An exposed tryptophan on a β-strand dominates this site, a broad indole face that both chains of the antibody lean against. The target is a cold shock protein of the CspA family from Tardiphaga, a fold best known for binding single-stranded nucleic acids. Every structure and every binding outcome below is computed from models; none has been tested at the bench.

Target sequence: MSDNLTNDGTVFIDGIQAGPVFYWLTLVEETGSVIAEGCISASEELMLRIAASEQVKLQLDEGPTFSLEIEGGASGTRWIRLSKL

Starting Fv, VH then VL: VH: EVQLQESGPSLVKPSQTLSLTCSVTGDSVSTGIWSWIRKFPGNKLEYMGYINALEQTYYHPSLKSRISITRDTSKNQHYLQLSSVTTEDTATYYCANFMLEYWGEGTLVTVSA VL: DIVLTQSPATLSVTPGDSVSLSCRASQSVGRLLHWYQQKSHESPRLLIKYASRRVSGIPSRFSGSGSGTDFTLSINSVETEDFGMYFCQQSYDDPITFGGGTKLEIK

In silico complex, binder last:
């Protein structure tokens, strides 16, 4: 299993599918709710919606879904972390 | 294993355009986010900008009028162009991934008359 | 721009000494503060990401701490291969910025 995950994913805002993102993630080895950290890229419009929202989830390439929190950045590529729901 | 290698001229005259190539192996340029960084004499590092998988670019505000970052996915390369150079652009130029985990070897570019 | 101020500018030490390098941000950067080592004639090498997470393959004598504005890189029992430049870097806000560096040199 690779420690790095890179693929297309789907963002949900308030439970509604909002659009595609591309993610670059590293799995976190520490205990707790945080499972991954890294960045996402998305269209400017989608990124603005993500940044303005409190209830954002990311579904990995037809895989599990996690809570998404933006940690930094100011453009179409943002630093994020993922947590268990 | 991801490896990056810069290539281009080591000497550029003032007012010319500095053009550098970053060749990437072990990862795909099409899906990555790729950065350029330079280190001035005196150990000052400056993040110049990036290009992402959507071909969106970010440029440092001080360079915005002179910089272009592009990519060629068929060659697995990305490129830096910096126009209208002066001696103040003399630096070692590095390419790297966005997370700054993988760096090229760096290439010293001297701008001199 | 977020300014990162590193101190001291130079540390002269004997192998076996333990040292702490400081990085202070002009505003909070949360945990998005990263540490690099650059030895002579080499490219920067990422040591610590997210203030305290050591990168795989980095010796355990390196550790990072802090959050917000005040950060520390600690090297417990400096070894001869540790001499060189150390930089902090923030990714909290654009533009991404680096500190001015601390030179770790042999006494």
């Amino acid at each position: 299993m690779s420690d790095n995950l890179t693929n297309d994913g789907t963002v949900f805002i308030d439970g509604i599918q909002a659009g595609p993102v591309f993610y670059w993630l590293t799995l976190v080895e520490e205990t707790g709710s945080v499972i991954a950290e890294g960045c996402i890229s998305a269209s400017e419009e989608l990124m603005l919606r993500i940044a303005a929202s409190e209830q954002v989830k990311l579904q990995l390439d037809e895989g599990p879904t996690f809570s998404l929190e933006i940690e930094g950045g100011a453009s179409g590529t943002r630093w994020i972390r993922l947590s268990k729901l | 294993e991801v490896q990056l290698q810069e290539s281009g001229p080591s000497l550029v005259k003032p007012s010319q355009t500095l053009s550098l190539t970053c060749s990437v192996t072990g990862d795909s340029v099409s899906t990555g986010i790729w950065s350029w960084i330079r280190k001035f004499p005196g150990n000052k590092l400056e993040y110049m900008g990036y290009i992402n998988a959507l071909e969106q670019t970010y440029y440092h505000p001080s360079l915005k009028s002179r910089i272009s970052i592009t990519r060629d996915t068929s060659k697995n390369q990305h490129y830096l162009q910096l126009s209208s150079v002066t001696t103040e652009d003399t630096a070692t130029y590095y390419c790297a991934n966005f997370m700054l985990e993988y760096w090229g070897e760096g290439t010293l570019v001297t701008v001199s008359a | 721009d977020i300014v990162l101020t590193q101190s001291p500018a130079t540390l002269s030490v004997t192998p076996g000494d333990s040292v702490s390098l400081s990085c202070r941000a002009s505003q909070s950067v949360g945990r998005l503060l990263h540490w690099y080592q650059q030895k002579s004639h080499e490219s920067p090498r990422l040591l610590i990401k997210y203030a305290s997470r050591r990168v795989s393959g980095i010796p355990s004598r390196f550790s990072g701490s802090g959050s917000g504005t005040d950060f520390t890189l600690s090297i417990n029992s400096v070894e001869t291969e540790d001499f060189g430049m150390y930089f902090c870097q923030q990714s909290y806000d654009d533009p991404i910025t680096f500190g001015g560096g601390t030179k770790l040199e042999i006494k």

Numbering is sequential along each chain. The tryptophan is target Trp79. In the starting model VH Phe98 and Met99 and VL Leu32, Tyr50 and Ser91 all rest against it. Around it lie acidic Glu37 and Glu71, both paired with VL Arg31, a polar strip at Ser75 and Thr77 facing VH CDR-H2, and a second aromatic patch at Phe22 and Trp24 near CDR-H1.

### VH Thr31Arg with VL Asp94Glu

Predicted binding affinity following Thr31Arg (CDR-H1) and Asp94Glu (CDR-L3) turns out higher, and both substitutions are carried forward. Residue 31 keeps its backbone hydrogen bond to target Trp24. At position 94, aspartate only grazes target Ala74 and Ser75, whereas glutamate lies against Ala74 and hydrogen-bonds to Ser75. The longer acid probably reaches what the shorter one could not, but the design does not separate the two contributions.

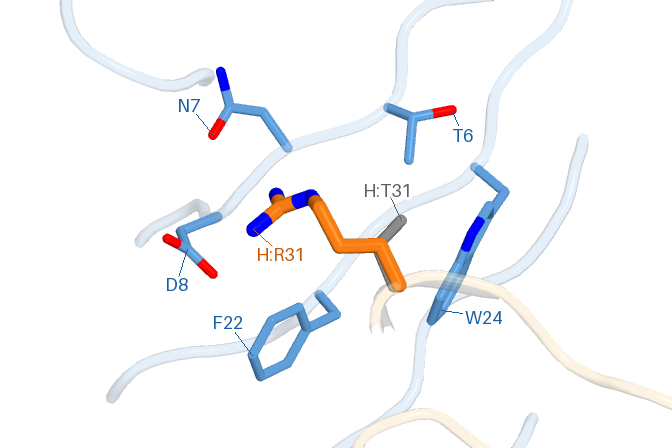
VH Thr31Arg beside target Thr6, Asn7, Asp8, Phe22 and Trp24, with the old side chain gray, the new one orange and the target's residues blue. Dashes in these pictures mark polar contacts in a single prediction; the description keeps to bonds found in a majority of the models.

### VL Tyr50Trp

The verdict on Tyr50Trp, in CDR-L2, is essentially unchanged predicted binding, and the incumbent stands. Tyrosine sits against target Glu37 and Trp79; tryptophan keeps both and adds Glu71 and Ile80, while VL Leu32 gains Gly72. In exchange, VH Tyr50 loses its hydrogen bond to target Ser75 and VL Arg31 its salt bridge with Glu71. The wider aromatic surface is plausibly offset by these polar losses.

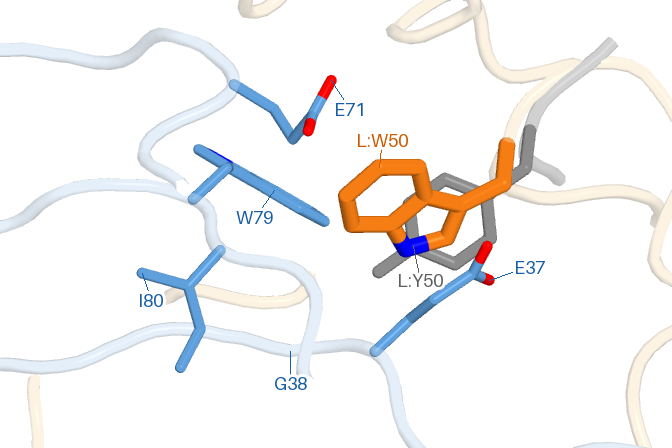
VL Tyr50Trp with target Glu37, Gly38, Glu71, Trp79 and Ile80.

### VL Ser91Trp

Against the target, the Ser91Trp variant is predicted to perform worse than the incumbent, so serine stays. This CDR-L3 residue touches target Trp79 and hydrogen-bonds to it through its backbone, and tryptophan retains both contacts. What disappears is the hydrogen bond from VH Tyr50 to target Ser75. A likely reading is that the much larger side chain crowds the chain interface around it.

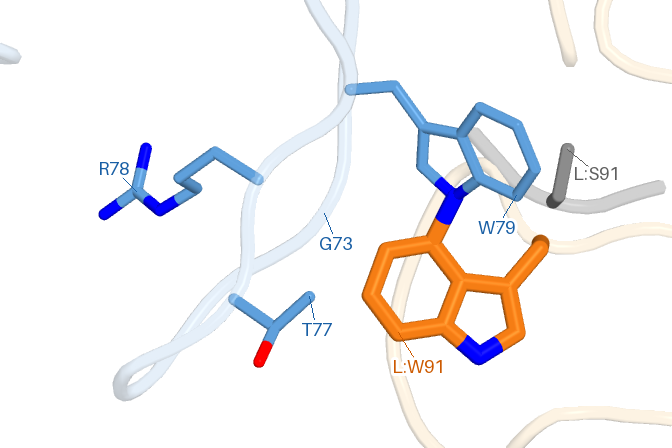
VL Ser91Trp with target Gly73, Thr77, Arg78 and Trp79.

### VH Asn52Tyr

Asn52Tyr, placed in the incumbent, is predicted to shift binding strongly in the unfavorable direction, and it is dropped. Asn52, in CDR-H2, hydrogen-bonds to target Thr77. With tyrosine the model gives no dependable placement of the antibody, so no replacement contacts can be read. The bulkier ring may simply not fit where the compact amide did.

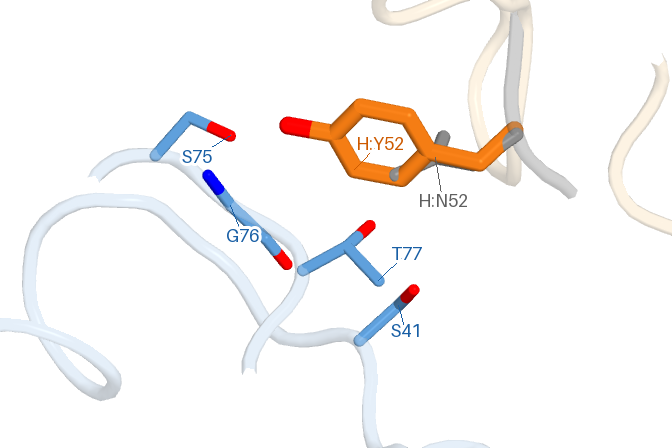
VH Asn52Tyr, laid onto the earlier design's pose, with target Ser41, Ser75, Gly76 and Thr77.

### VL Ser91Ile with VL Asp93Tyr

A quick pass on Ser91Ile and Asp93Tyr, both in CDR-L3, suggests that the pair hurts predicted binding badly; the incumbent is retained. Beforehand, Ser91 lies against target Trp79 and bonds to it through its backbone, while Asp93 merely skirts Ala74. The variant's placement is too uncertain to interpret. Both substitutions add bulk and remove polarity or charge, but the design cannot say which one does the harm.

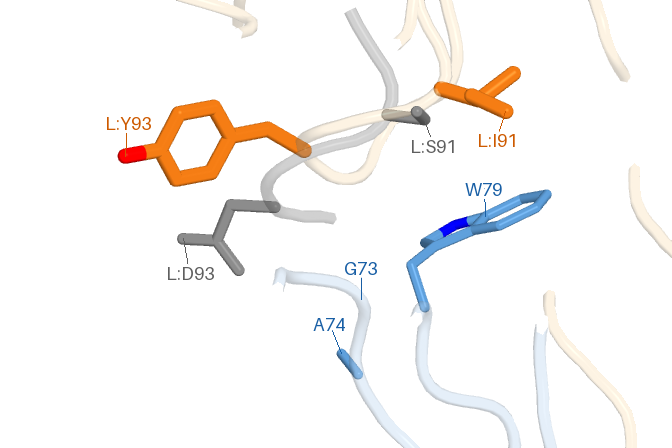
VL Ser91Ile and Asp93Tyr with target Gly73, Ala74 and Trp79.

### VL Arg53Tyr

Should Arg53Tyr be adopted, the target is predicted to be held more weakly, so arginine remains. From CDR-L2, Arg53 forms a salt bridge with target Glu37. Tyrosine rests on Val28 instead, and VL Arg31 loses its salt bridge with Glu71. VL Lys49 picks up a hydrogen bond to target Asn4 and contact with Thr26, evidently without full compensation. The simplest inference is that a neutral ring cannot replace a positive charge beside an acid.

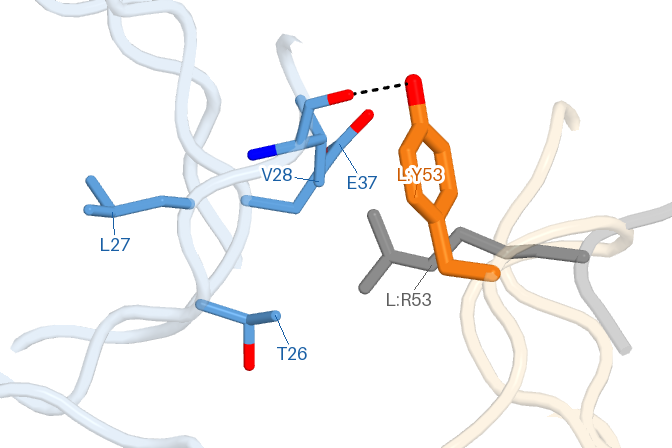
VL Arg53Tyr with target Thr26, Leu27, Val28 and Glu37.

### VH Ile33Val

Predicted binding affinity following Ile33Val turns out much higher, and valine joins the incumbent. In CDR-H1, Ile33 contacts target Trp24; Val33 is seen against Thr77 instead, and the side chain of neighboring VH Tyr50 gains a hydrogen bond to the backbone of Thr77. Both residues are hydrophobic, so the benefit may come from valine's smaller size letting the surroundings settle closer.

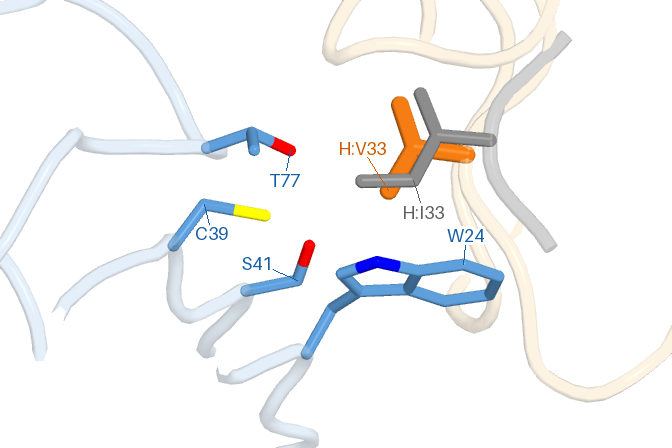
VH Ile33Val with target Trp24, Cys39, Ser41 and Thr77.

### VH Phe98Thr

The verdict on Phe98Thr, in CDR-H3, is strongly reduced predicted binding, and phenylalanine is kept. Phe98 covers target Cys39, Thr77 and Trp79; threonine touches only Trp24. VH Val33 loses Thr77, and VH Tyr50 loses its hydrogen bonds to Ser75 and to the backbone of Thr77. New contacts from VH Arg31 to Thr6 and VL Arg53 to Glu37 do not rescue it. A small polar side chain probably leaves this hydrophobic center underfilled.

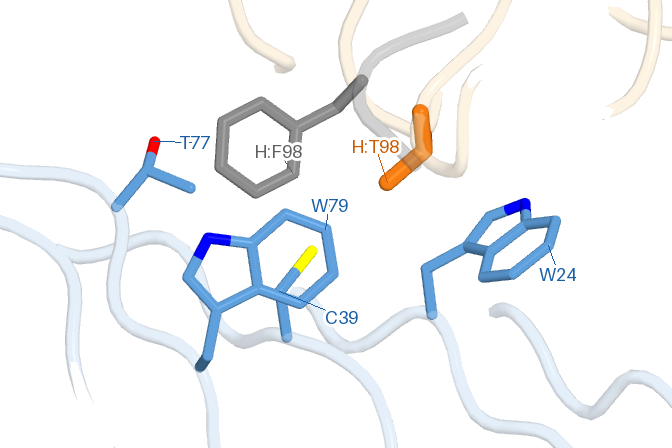
VH Phe98Thr with target Trp24, Cys39, Thr77 and Trp79.

### VL Arg31Asn with VL Leu32Glu

Against the target, the variant carrying Arg31Asn and Leu32Glu, both in CDR-L1, is predicted to perform far worse than the incumbent, which is unchanged. Arg31 bridges target Glu37 and Glu71, though it also lies near Arg81; Asn31 only brushes Arg81. Leu32 covers Glu71 and Trp79, while Glu32 hydrogen-bonds to the backbone of Gly72 but sits close to Glu71. VH Arg31 gains a hydrogen bond to Asn7 and VL Lys49 a salt bridge with Glu37, while VH Met99 loses Cys39 and VL Tyr50 loses Trp79. Together the substitutions remove positive charge and add negative charge beside acids, a likely penalty that cannot be divided between them.

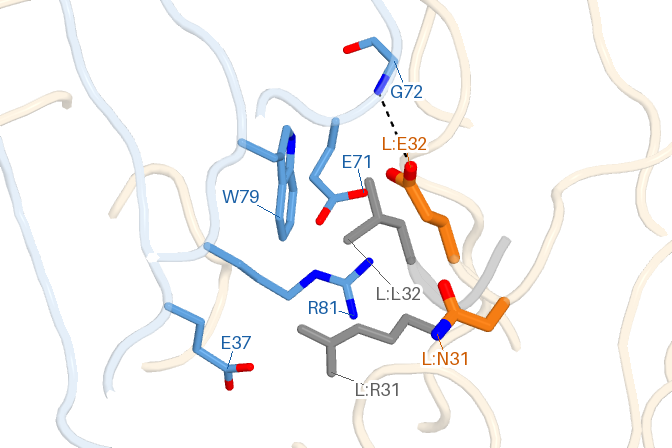
VL Arg31Asn and Leu32Glu with target Glu37, Glu71, Gly72, Trp79 and Arg81.

### VL Ser91Asn

Ser91Asn, placed in the incumbent, is predicted to shift binding unfavorably, and serine again stays. Asparagine still touches target Trp79, but VL Leu32, His34 and Tyr50 all lose their contact with that same residue. Even this modest gain in size seems to disturb the packing around the tryptophan.

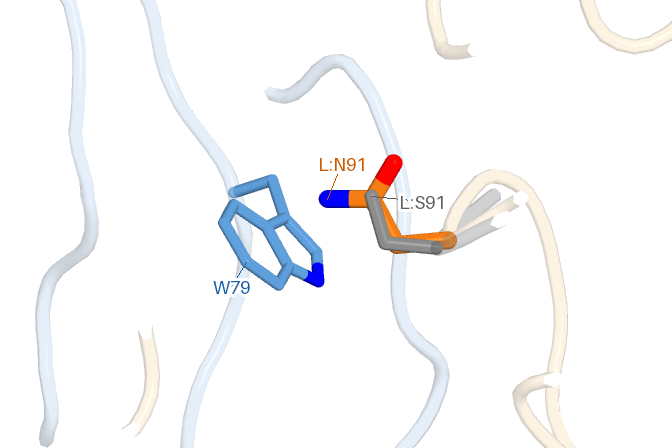
VL Ser91Asn with target Trp79.

### VL His34Thr

A quick pass on His34Thr, in CDR-L1, suggests that it hurts predicted binding, so histidine is retained. His34 lies against target Trp79, whereas Thr34 makes no lasting contact with the target. Threonine is smaller and lacks a ring, which plausibly explains the loss.

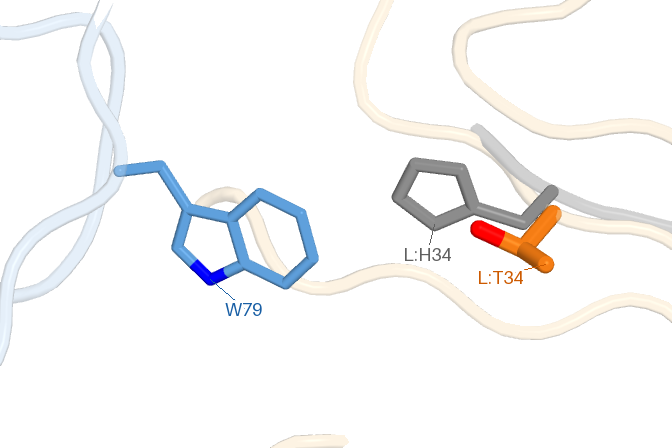
VL His34Thr with target Trp79.

### VL Glu94Val

Should Glu94Val be adopted, the target is predicted to be held more weakly; glutamate stays. Valine keeps the contact with target Ala74 but gives up the hydrogen bond to Ser75, which a hydrocarbon side chain cannot make. VH Tyr50 also loses its hydrogen bond to Ser75, and VL Leu32 its contact with Trp79. A new backbone-to-backbone hydrogen bond between VL Ser91 and Gly73 does not appear to make up the difference.

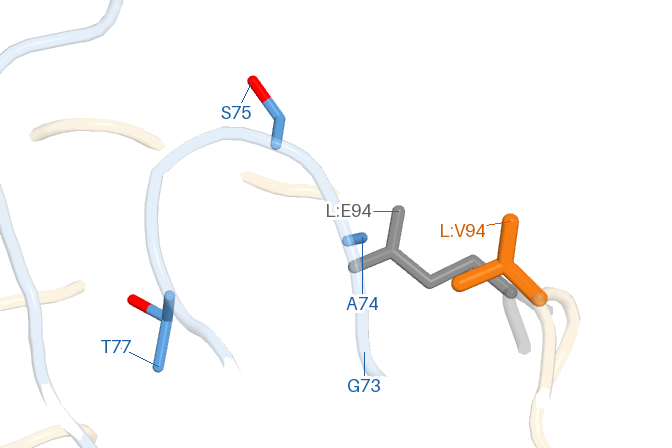
VL Glu94Val with target Gly73, Ala74, Ser75 and Thr77.

### VL Ser91Lys with VL Tyr92Asn

Predicted binding affinity following Ser91Lys and Tyr92Asn, neighbors in CDR-L3, turns out far lower, and neither is kept. Locally little is missing: residue 91 still touches target Trp79 and gains a backbone hydrogen bond to it, and residue 92 keeps its backbone pairing with Gly73. The losses lie on VH, where Tyr50 drops its hydrogen bonds to Ser75 and the backbone of Thr77, and Met99 leaves Cys39. The contacts do not show which substitution is responsible.

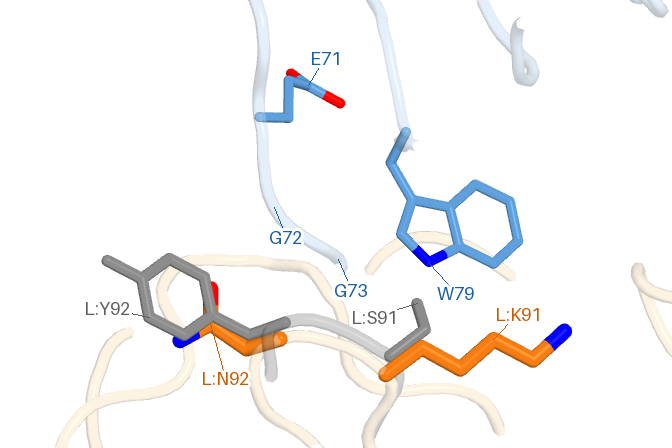
VL Ser91Lys and Tyr92Asn with target Glu71, Gly72, Gly73 and Trp79.

### VH Tyr50Arg

The verdict on Tyr50Arg, in CDR-H2, is strongly reduced predicted binding, and the incumbent holds. Tyr50 hydrogen-bonds to target Ser75 and to the backbone of Thr77, and also lies against Thr77. Arg50 has only marginal contact with Trp79, and the whole antibody is modeled in a different pose. Arginine apparently cannot stand in for tyrosine's combination of aromatic surface and polar group.

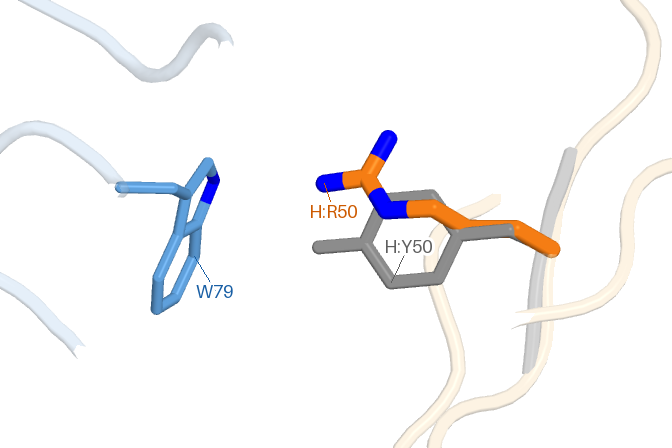
VH Tyr50Arg, with the old binder laid onto the new pose, and target Trp79.

### VH Ala53Pro

Against the target, the Ala53Pro variant is predicted to perform better than the incumbent, and it is carried forward. In CDR-H2, Ala53 touches target Phe22; Pro53 touches both Phe22 and Trp24. Nearby, VH Arg31 gains a salt bridge with Asp8 and contact with Phe22. Proline's larger nonpolar surface probably suits this aromatic patch.

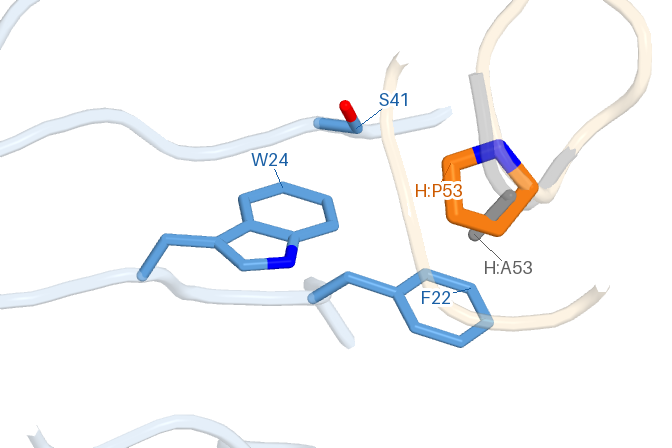
VH Ala53Pro with target Phe22, Trp24 and Ser41.

### The resulting design and what the site favors

The best design overall is this last one, carrying VH Thr31Arg, Ile33Val and Ala53Pro with VL Asp94Glu. It is predicted to bind far better than the starting Fv.

Best Fv, VH then VL: VH: EVQLQESGPSLVKPSQTLSLTCSVTGDSVSRGVWSWIRKFPGNKLEYMGYINPLEQTYYHPSLKSRISITRDTSKNQHYLQLSSVTTEDTATYYCANFMLEYWGEGTLVTVSA VL: DIVLTQSPATLSVTPGDSVSLSCRASQSVGRLLHWYQQKSHESPRLLIKYASRRVSGIPSRFSGSGSGTDFTLSINSVETEDFGMYFCQQSYDEPITFGGGTKLEIK

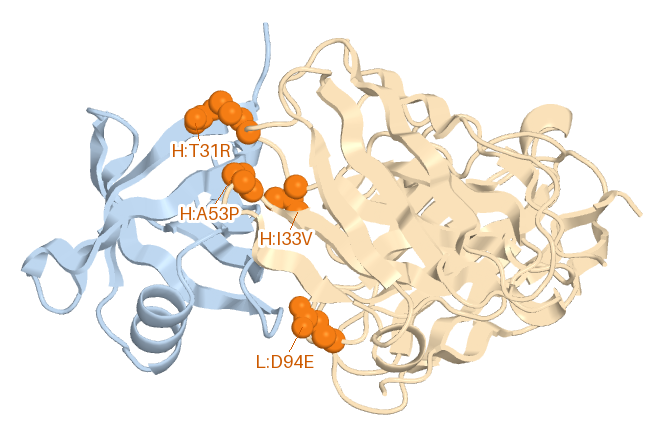
The whole final complex, target pale blue and binder pale orange, with the side chains that differ from the start as orange spheres.

The predictions favor a binder that covers target Trp79 with hydrophobic and aromatic side chains while keeping its polar contacts intact. VH Phe98 should stay large and aromatic, and VL His34 is preferred to threonine. VL position 50 accepts tyrosine or tryptophan about equally. VL position 91 favors small serine: tryptophan and asparagine each weaken predicted binding alone, and isoleucine and lysine do so in pairs.

Along the Ser75–Thr77 strip, VH Tyr50 and Asn52 are best left alone, with compact valine beside them at VH 33. VL Glu94 is favored over valine for its hydrogen bond to Ser75; its advantage over aspartate is less certain, having been tested only alongside VH Thr31Arg. Near Glu37 and Glu71, positive charge is favored, clearly at VL Arg53 and more tentatively at VL Arg31, which was changed only together with Leu32. At Phe22 and Trp24, proline at VH 53 is favored over alanine, and VH Arg31 can then pair with Asp8.

What the predictions advise against is bulk at VL 91 or VH 52, loss of the aromatic ring at VH 98, and, with less certainty, negative charge facing Glu71.